# A nanobody against a Deinococcus DUF1795 protein

A site that mixes hydrophobic side chains with polar groups poses a double problem. A binder gains by covering the hydrophobic surface, but any polar group it cuts off from water needs a new partner. The site on this DUF1795 domain-containing protein from Deinococcus presented such a mixture, spread over strands, loops and a helix.

Target sequence: MIRFLFLPTSCFLFALGSGLAAPLSDSAAPFQVNVPDGWVQRPYPNHLPGVLVIAPGTPPPVVLQFFYAPHKGKPNDTKMLADFIGGVEESMRGDGRGSVKQLSTRSLDVDGIKGTERQYDLTLKANGVTVRTKIWYGVSAKNLLSFQTTIGTAATPAQAAAFDKALKTVKFKR

Starting nanobody (VHH) sequence: QVQLQESGGGLVQAGGSLRLSCAASGSTDSIYLVGWYRQAPGKQREFVAISLLVQINYAGSVKGRFTISRDNAKNTVYLQMNSLEPEDTAVYYCNVDDVDGEYWGQGTQVTVSA

In silico complex, binder last:
């Protein structure tokens, strides 16, 4: 007796094929990355190069940041990277609004660029709420690169996983 | 669909302080970025302070003197400006971003006399 697995073939294939990923809207970026379809893409603040990718929800439960900055230094410039991550960590502390706990640091290659991944818990003093922040950062021949996410407490498991999934799709323009 | 109204600008002597306010109204629940920018005569608009979710950044020229904050109960963003210098003279603009776009206030003049 053969059992039929009943899946609505058109809905299942359509949802997997068309609803899962979208290209980054910044065509000038020195990389391609697939981000969740239906998330809103906005310019990076202060006219800096990059894109914000914003999960649906009010308030938005997850934001992805894809930042790049041209440089004239060398690949794997350790001083530039140290100065950069120090500035990012300072921005998380604000002017004493919250505490930052580094949870992990590791080397992580993204499409041939040797970078560093770090994770943090940021606890806000005002309400005791803790959010997860992740960053991958590195330097190529031409660019300082920083890919980040902030994961709020209202994020679904799929939304919380979006950064890691997007990061696996990164292709640097050679 | 967000309306912004700045207040608190004016004339102040060097070394003085001002607190700018930006009252937000309308559909404010999806705001993810709030900030202050300024434009001095003959210069381009430059960022002063930005809060992107939980991260805060200041322009180097104001760091340690200016503080951005938000009162969620009042839907108001503040810029506390201390130790003001003549070079801080500018029109200050409040900015917010949400998923539908960016919104700007009309600006408030700050003039710092020597």
């Amino acid at each position: 007796m053969i059992r039929f697995l009943f899946l609505p073939t058109s809905c299942f294939l359509f949802a997997l094929g068309s609803g899962l990923a979208a290209p980054l809207s910044d065509s000038a970026a020195p990389f391609q990355v697939n981000v969740p379809d239906g998330w809103v893409q906005r310019p990076y603040p202060n006219h800096l190069p990059g894109v914000l990718v914003i999960a649906p929800g009010t308030p938005p439960p997850v934001v992805l940041q894809f930042f790049y900055a041209p440089h004239k230094g060398k690949p794997n410039d350790t001083k530039m990277l140290a100065d950069f991550i120090g500035g990012v960590e300072e921005s998380m502390r604000g002017d004493g609004r919250g505490s930052v706990k580094q949870l992990s640091t590791r080397s992580l290659d993204v499409d041939g660029i040797k970078g560093t991944e770090r994770q943090y818990d940021l606890t806000l003093k005002a309400n005791g709420v803790t959010v997860r922040t992740k960053i991958w950062y590195g330097v190529s021949a031409k660019n300082l690169l920083s890919f980040q996410t902030t994961i709020g407490t209202a994020a679904t498991p799929a939304q919380a996983a979006a950064f890691d999934k997007a990061l696996k799709t990164v292709k640097f323009k050679r | 669909q967000v309306q912004l109204q700045e207040s608190g600008g004016g004339l102040v002597q060097a070394g003085g302080s001002l607190r700018l306010s930006c009252a937000a109204s309308g559909s404010t629940d999806s705001i993810y970025l709030v900030g202050w920018y300024r434009q001095a005569p003959g210069k381009q608009r430059e960022f002063v302070a930005i809060s992107l979710l939980v991260q805060i950044n200041y322009a180097g020229s104001v760091k340690g003197r200016f503080t951005i904050s938000r009162d969620n109960a009042k839907n108001t963003v503040y810029l506390q400006m201390n130790s003001l210098e003549p070079e801080d003279t500018a029109v200050y603009y409040c900015n917010v971003d949400d998923v539908d776009g960016e919104y700007w206030g009309q600006g408030t003049q700050v003039t710092v006399s020597a």

All structures here were computed models, and the binding outcomes were predicted from them rather than measured. Residues are numbered sequentially along each chain, not by an antibody scheme. Each mutant was made from the best design so far and compared with it.

## CDR3 near the target's Val40 and Arg42

Leucine in place of Val99, in the binder's CDR3 loop, was predicted to be tolerated, with no clear gain. Valine had rested against the target's Val40. The longer leucine also reached the target's Ile54 and Pro60 and made a backbone hydrogen bond to its Arg42, while the binder's Tyr32 lost contact with that arginine. More contacts did not add up to a better design, and valine stayed.

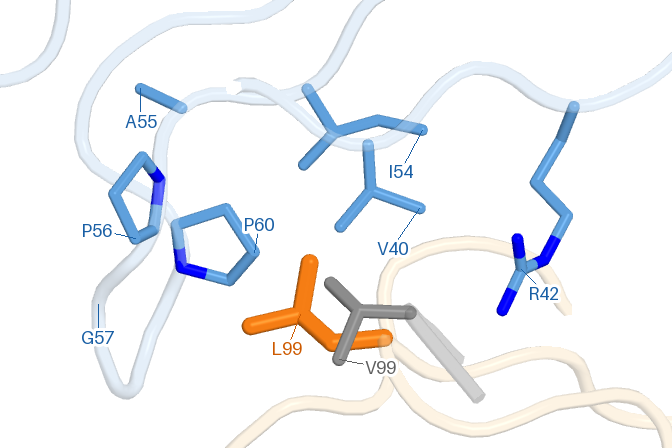
Leucine (orange) in place of Val99 (gray), with target residues including Val40, Arg42, Ile54 and Pro60 in blue. Each close-up shows one of several predicted models, with close polar atoms joined by dashes; the text follows the consensus of the predictions, so the two can differ.

Arginine in place of Val99 was also predicted to be neutral. It lay against the target's Val40 and Ile54, presumably using the hydrocarbon stem of its side chain, while the binder's Gln55 lost a hydrogen bond to the target's Ser91. The starting design was kept.

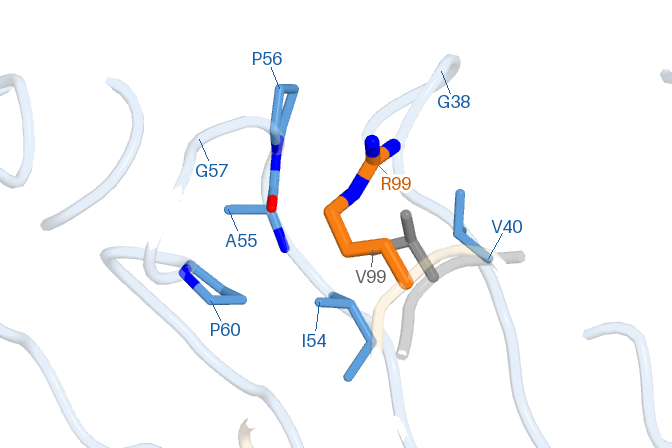
Arginine in place of Val99, near the target's Val40 and Ile54.

Glutamate in place of Asp97, also in CDR3, was predicted to be advantageous. Aspartate had made no lasting contact, and glutamate, one methylene longer, only grazed the target's Arg42. Meanwhile the binder's Tyr32 exchanged contact with that arginine for the target's Pro60. Bringing a negative charge nearer a positive one may have helped, although so light a touch explained little. This mutant became the best design so far.

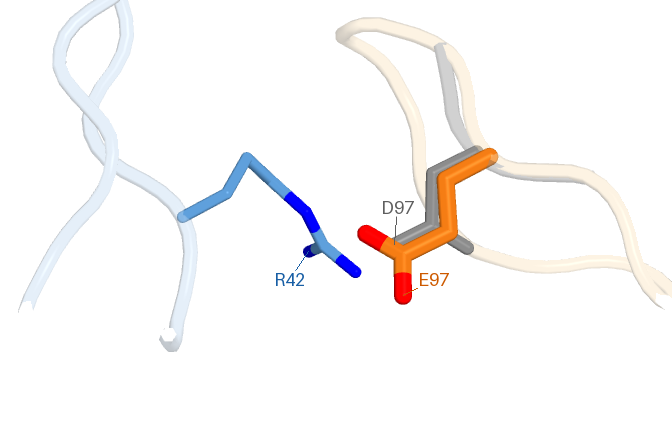
Glutamate in place of Asp97, beside the target's Arg42.

## CDR2 at the end of the target's helix

With leucine in place of Ile56, in CDR2, the predicted effect was damaging. Isoleucine had formed a backbone-to-backbone hydrogen bond with the target's helical Ser91 and leaned on Gly94 and Arg97 in the loop beyond. Leucine kept only the Arg97 contact, and the binder's Tyr32 left the target's Pro60. Moving the side chain's branch point may have unsettled the fit in this particular background, and the change was set aside.

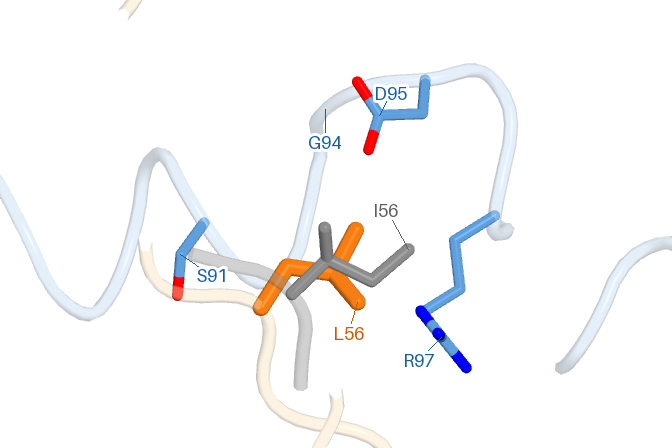
Leucine in place of Ile56, with the target's Ser91, Gly94, Asp95 and Arg97.

Pairing leucine in place of Ile56 with aspartate in place of Glu102, in CDR3, was likewise predicted to be damaging. This time leucine preserved the contacts of isoleucine, and Asp102 formed a salt bridge with the target's Arg42, which glutamate had only brushed. However, the binder's Tyr32 and Val54 lost their respective contacts with the target's Pro60 and Val131. The lost hydrophobic packing may have outweighed the salt bridge, and the pair was dropped.

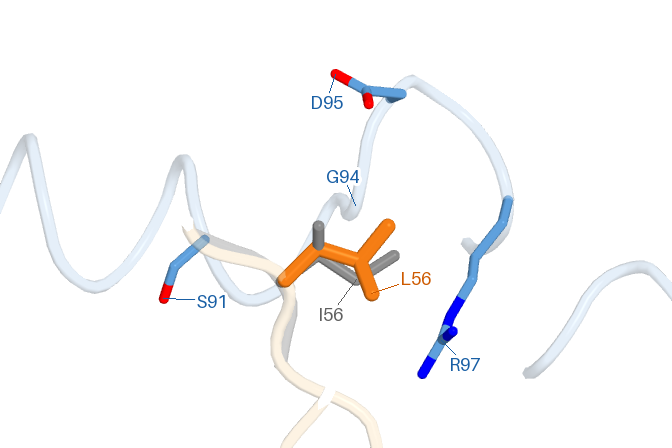
Leucine in place of Ile56 in the double mutant, near the target's Ser91, Gly94 and Arg97.

## CDR1 and CDR2 over the target's strands

The next mutant had phenylalanine in place of Tyr32, in CDR1, and glycine in place of Val54, in CDR2, a combination predicted to be severely damaging. Tyrosine had covered the target's Ile54 and Pro60, and valine had sat among its Leu122, Leu124 and Val131. The mutant could not be placed reliably on the target, so its contacts were unknown. Glycine removed a hydrophobic side chain and probably loosened the loop, but its effect could not be separated from the loss of the tyrosine hydroxyl.

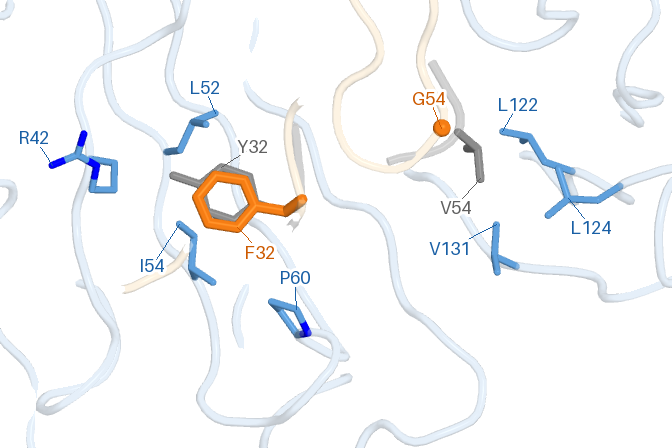
Phenylalanine in place of Tyr32 and glycine in place of Val54, laid onto the earlier design's pose near the target's Ile54, Pro60, Leu122, Leu124 and Val131.

Arginine in place of Leu52, in CDR2, was predicted to be highly damaging by itself. The binder's leucine had nestled against the target's Leu52 and Gln65, and with arginine no trustworthy arrangement of the complex emerged. A long, charged side chain probably could not be buried where a compact hydrophobic one had fitted. The best design so far still differed from the start only by Glu97.

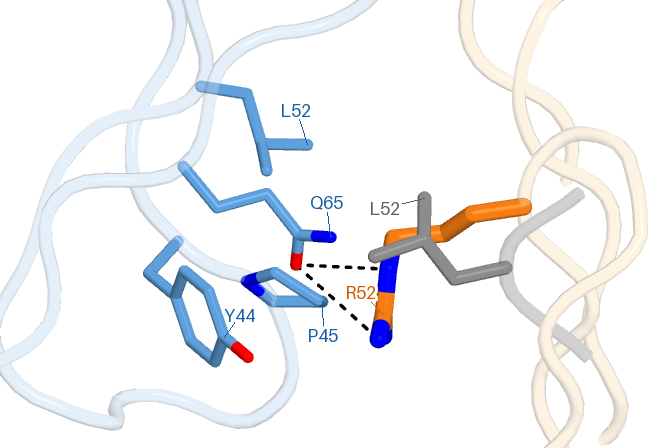
Arginine in place of the binder's Leu52, with the target's Tyr44, Pro45, Leu52 and Gln65.

## CDR3 and its neighbouring loops

Asparagine in place of Gly101 together with tyrosine in place of Glu102 was predicted to be damaging. Both original CDR3 residues had only skimmed the target's Arg42. Asparagine did the same, whereas tyrosine lay against it and formed a hydrogen bond. The binder's Tyr32 again lost the target's Pro60. That loss, or the loss of glycine's flexibility, may have cost more than the new contacts supplied, and neither change was kept.

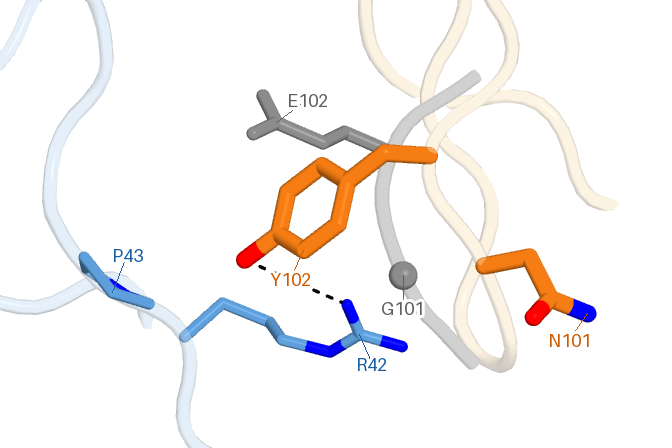
Tyrosine in place of Glu102 and asparagine in place of Gly101, near the target's Arg42 and Pro43.

Another mutant combined phenylalanine in place of Ile31, leucine in place of Ile56, asparagine in place of Asp98 and arginine in place of Val99. Together they were predicted to be advantageous. Position 31, in CDR1, made no stable contact before or after, Asn98 gave up a faint touch on the target's Arg42, and Leu56 retained the contacts of isoleucine. Arg99 kept valine's packing against the target's Val40 and Ile54, extended it to Ala55 and Pro56, and hydrogen-bonded to the target backbone at Gly38 and Ala55.

Arginine can lay its stem across hydrophobic residues while its tip donates hydrogen bonds to backbone carbonyls, which may have offset some packing lost elsewhere. Yet Arg99 alone had been neutral and Leu56 alone damaging, so no single change could take the credit. All four were carried forward.

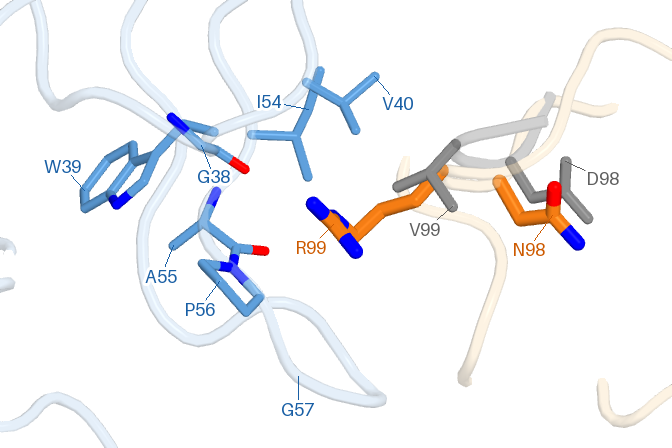
Arginine in place of Val99 and asparagine in place of Asp98, with the target's Gly38, Val40, Ile54, Ala55 and Pro56.

Severe damage was predicted for phenylalanine in place of Tyr58, in CDR2, with serine in place of Arg99. Phenylalanine lacked the hydroxyl with which tyrosine could hydrogen-bond to the target's Asp95, and serine was too short to span the arginine's contacts. With no dependable model of this complex, either loss or both could have been responsible.

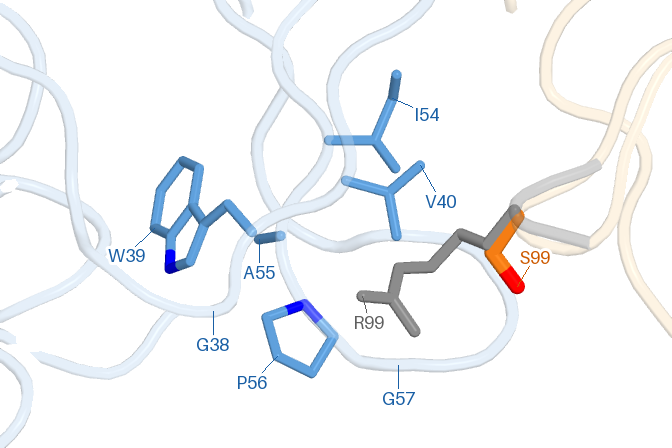
Serine in place of Arg99, laid onto the earlier design's pose near the target's Gly38, Val40, Ile54 and Ala55.

Glutamate in place of Asp100, in CDR3, was predicted to be tolerated. Neither acid held a steady contact with the target, which probably explained why length mattered little. The binder's Ser30 gained contact with the target's Pro59, and its Gln55 a hydrogen bond to the target's Ser91, but the best design so far stayed as it was.

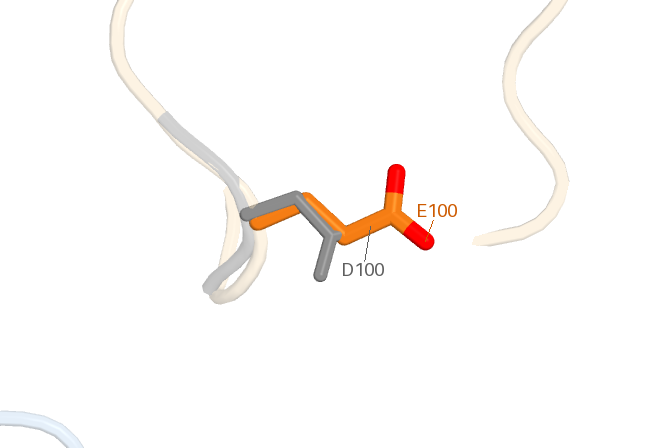
Glutamate in place of Asp100, with no target residue close enough to be drawn.

For alanine in place of both Leu53 and Arg99, the prediction was strongly damaging. Leu53, in CDR2, had covered the target's strand residues Val63 and Thr150, while Arg99 had occupied the patch around its Val40. The mutant found no convincing position on the target. Cutting both side chains to methyl groups plausibly weakened separate footholds, in unknown proportions.

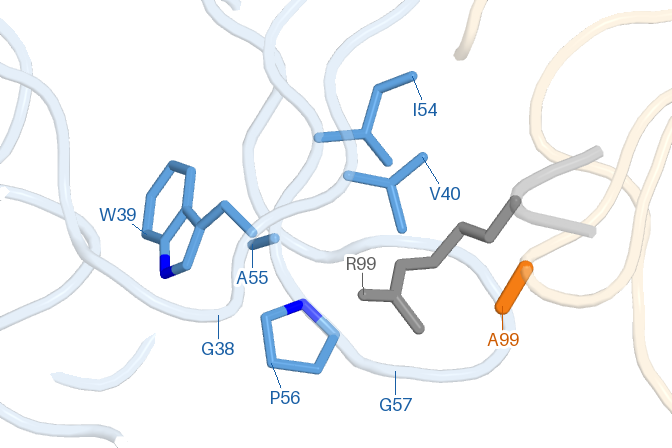
Alanine in place of Arg99, near the target's Val40, Ile54, Ala55 and Pro56.

Isoleucine in place of Val54, alanine in place of Asn57, asparagine in place of Arg99 and valine in place of Gly101 were together predicted to be very damaging. The binder's Val54 had touched the target's Leu122 and made a backbone hydrogen bond to its Arg97, while the binder's Asn57 and Gly101 had made only glancing contacts. The modelled complex was too uncertain to show new contacts. Each mutant that removed Arg99 also altered CDR2, so the blame could not be assigned, and none was retained.

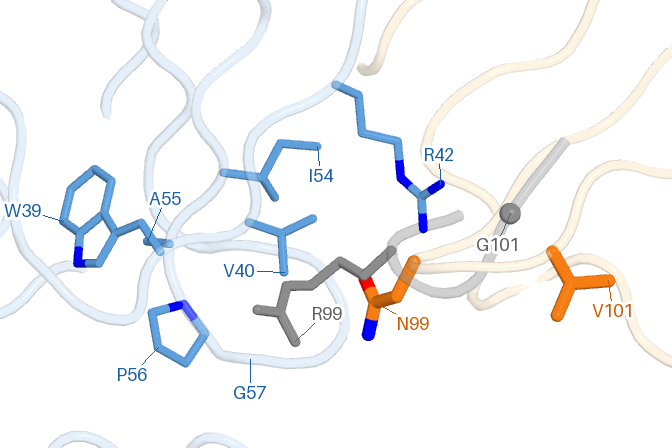
Asparagine in place of Arg99 and valine in place of Gly101, with the target's Val40, Arg42, Ile54 and Ala55.

Threonine in place of Val34, in CDR1, with aspartate in place of Glu102 was predicted to be advantageous. Neither position made a steady contact before or after, and the salt bridge seen earlier for Asp102 was absent. The contacts did not explain the gain. Both changes entered the best design so far.

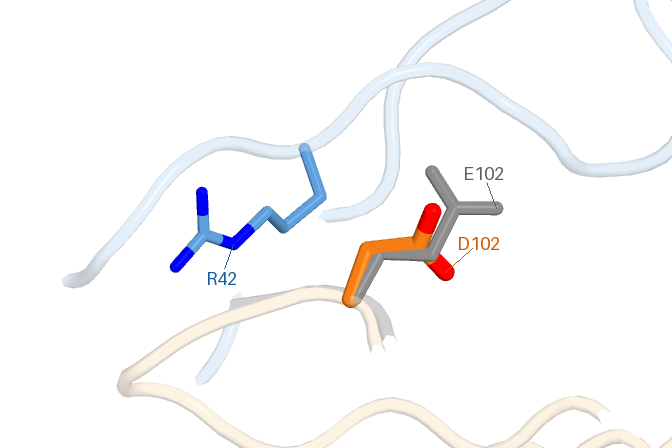
Aspartate in place of Glu102, with the target's Arg42.

## CDR2 and the target's glutamines

Leucine in place of Gln55, in CDR2, was predicted to be severely damaging. Glutamine had hydrogen-bonded to the target's Gln65 and Gln148 and rested on its Ser91. Leucine instead met the target's Met92, and several contacts shifted elsewhere, including a loss of packing between the binder's Tyr58 and the target's Asp95. A hydrocarbon side chain probably left the target's amides partly covered but without a partner, so glutamine stayed.

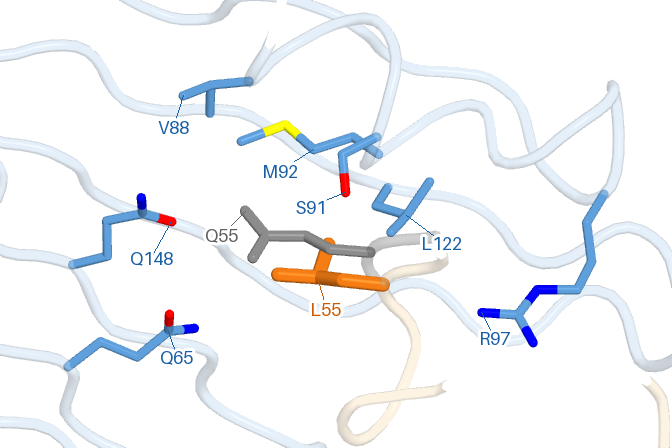
Leucine in place of Gln55, among the target's Gln65, Ser91, Met92 and Gln148.

## The whole interface

The best design overall carried Phe31, Thr34, Leu56, Glu97, Asn98, Arg99 and Asp102, and was predicted to be far better than the start.

Final sequence: QVQLQESGGGLVQAGGSLRLSCAASGSTDSFYLTGWYRQAPGKQREFVAISLLVQLNYAGSVKGRFTISRDNAKNTVYLQMNSLEPEDTAVYYCNVENRDGDYWGQGTQVTVSA

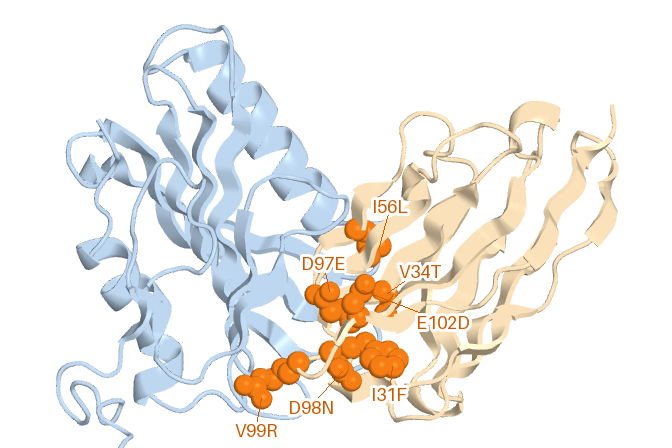
The final complex, with the target in pale blue, the binder in pale orange and the side chains that differ from the start as orange spheres.

The predictions favored a binder built around CDR2. Its hydrophobic Leu52, Leu53 and Val54 covered the target's strands, its Gln55 supplied an amide for the target's glutamines, the backbone of its Leu56 bonded to the target's Ser91, and its Tyr58 bonded to the target's Asp95. Single changes gave the clearest support for Leu52 and Gln55. Beyond CDR2, the favored design kept the aromatic Tyr32 over the target's Leu52, Ile54 and Pro60, an acidic Glu97 near the target's Arg42, and a long Arg99 that combined packing with hydrogen bonds to the target backbone, although its benefit was never isolated.

The predictions argued against placing a positive charge at binder position 52 or a purely hydrophobic side chain at 55. Less directly, because those changes came in combinations, they also argued against trimming the side chains at 53, 54 and 99 or removing the hydroxyls at 32 and 58.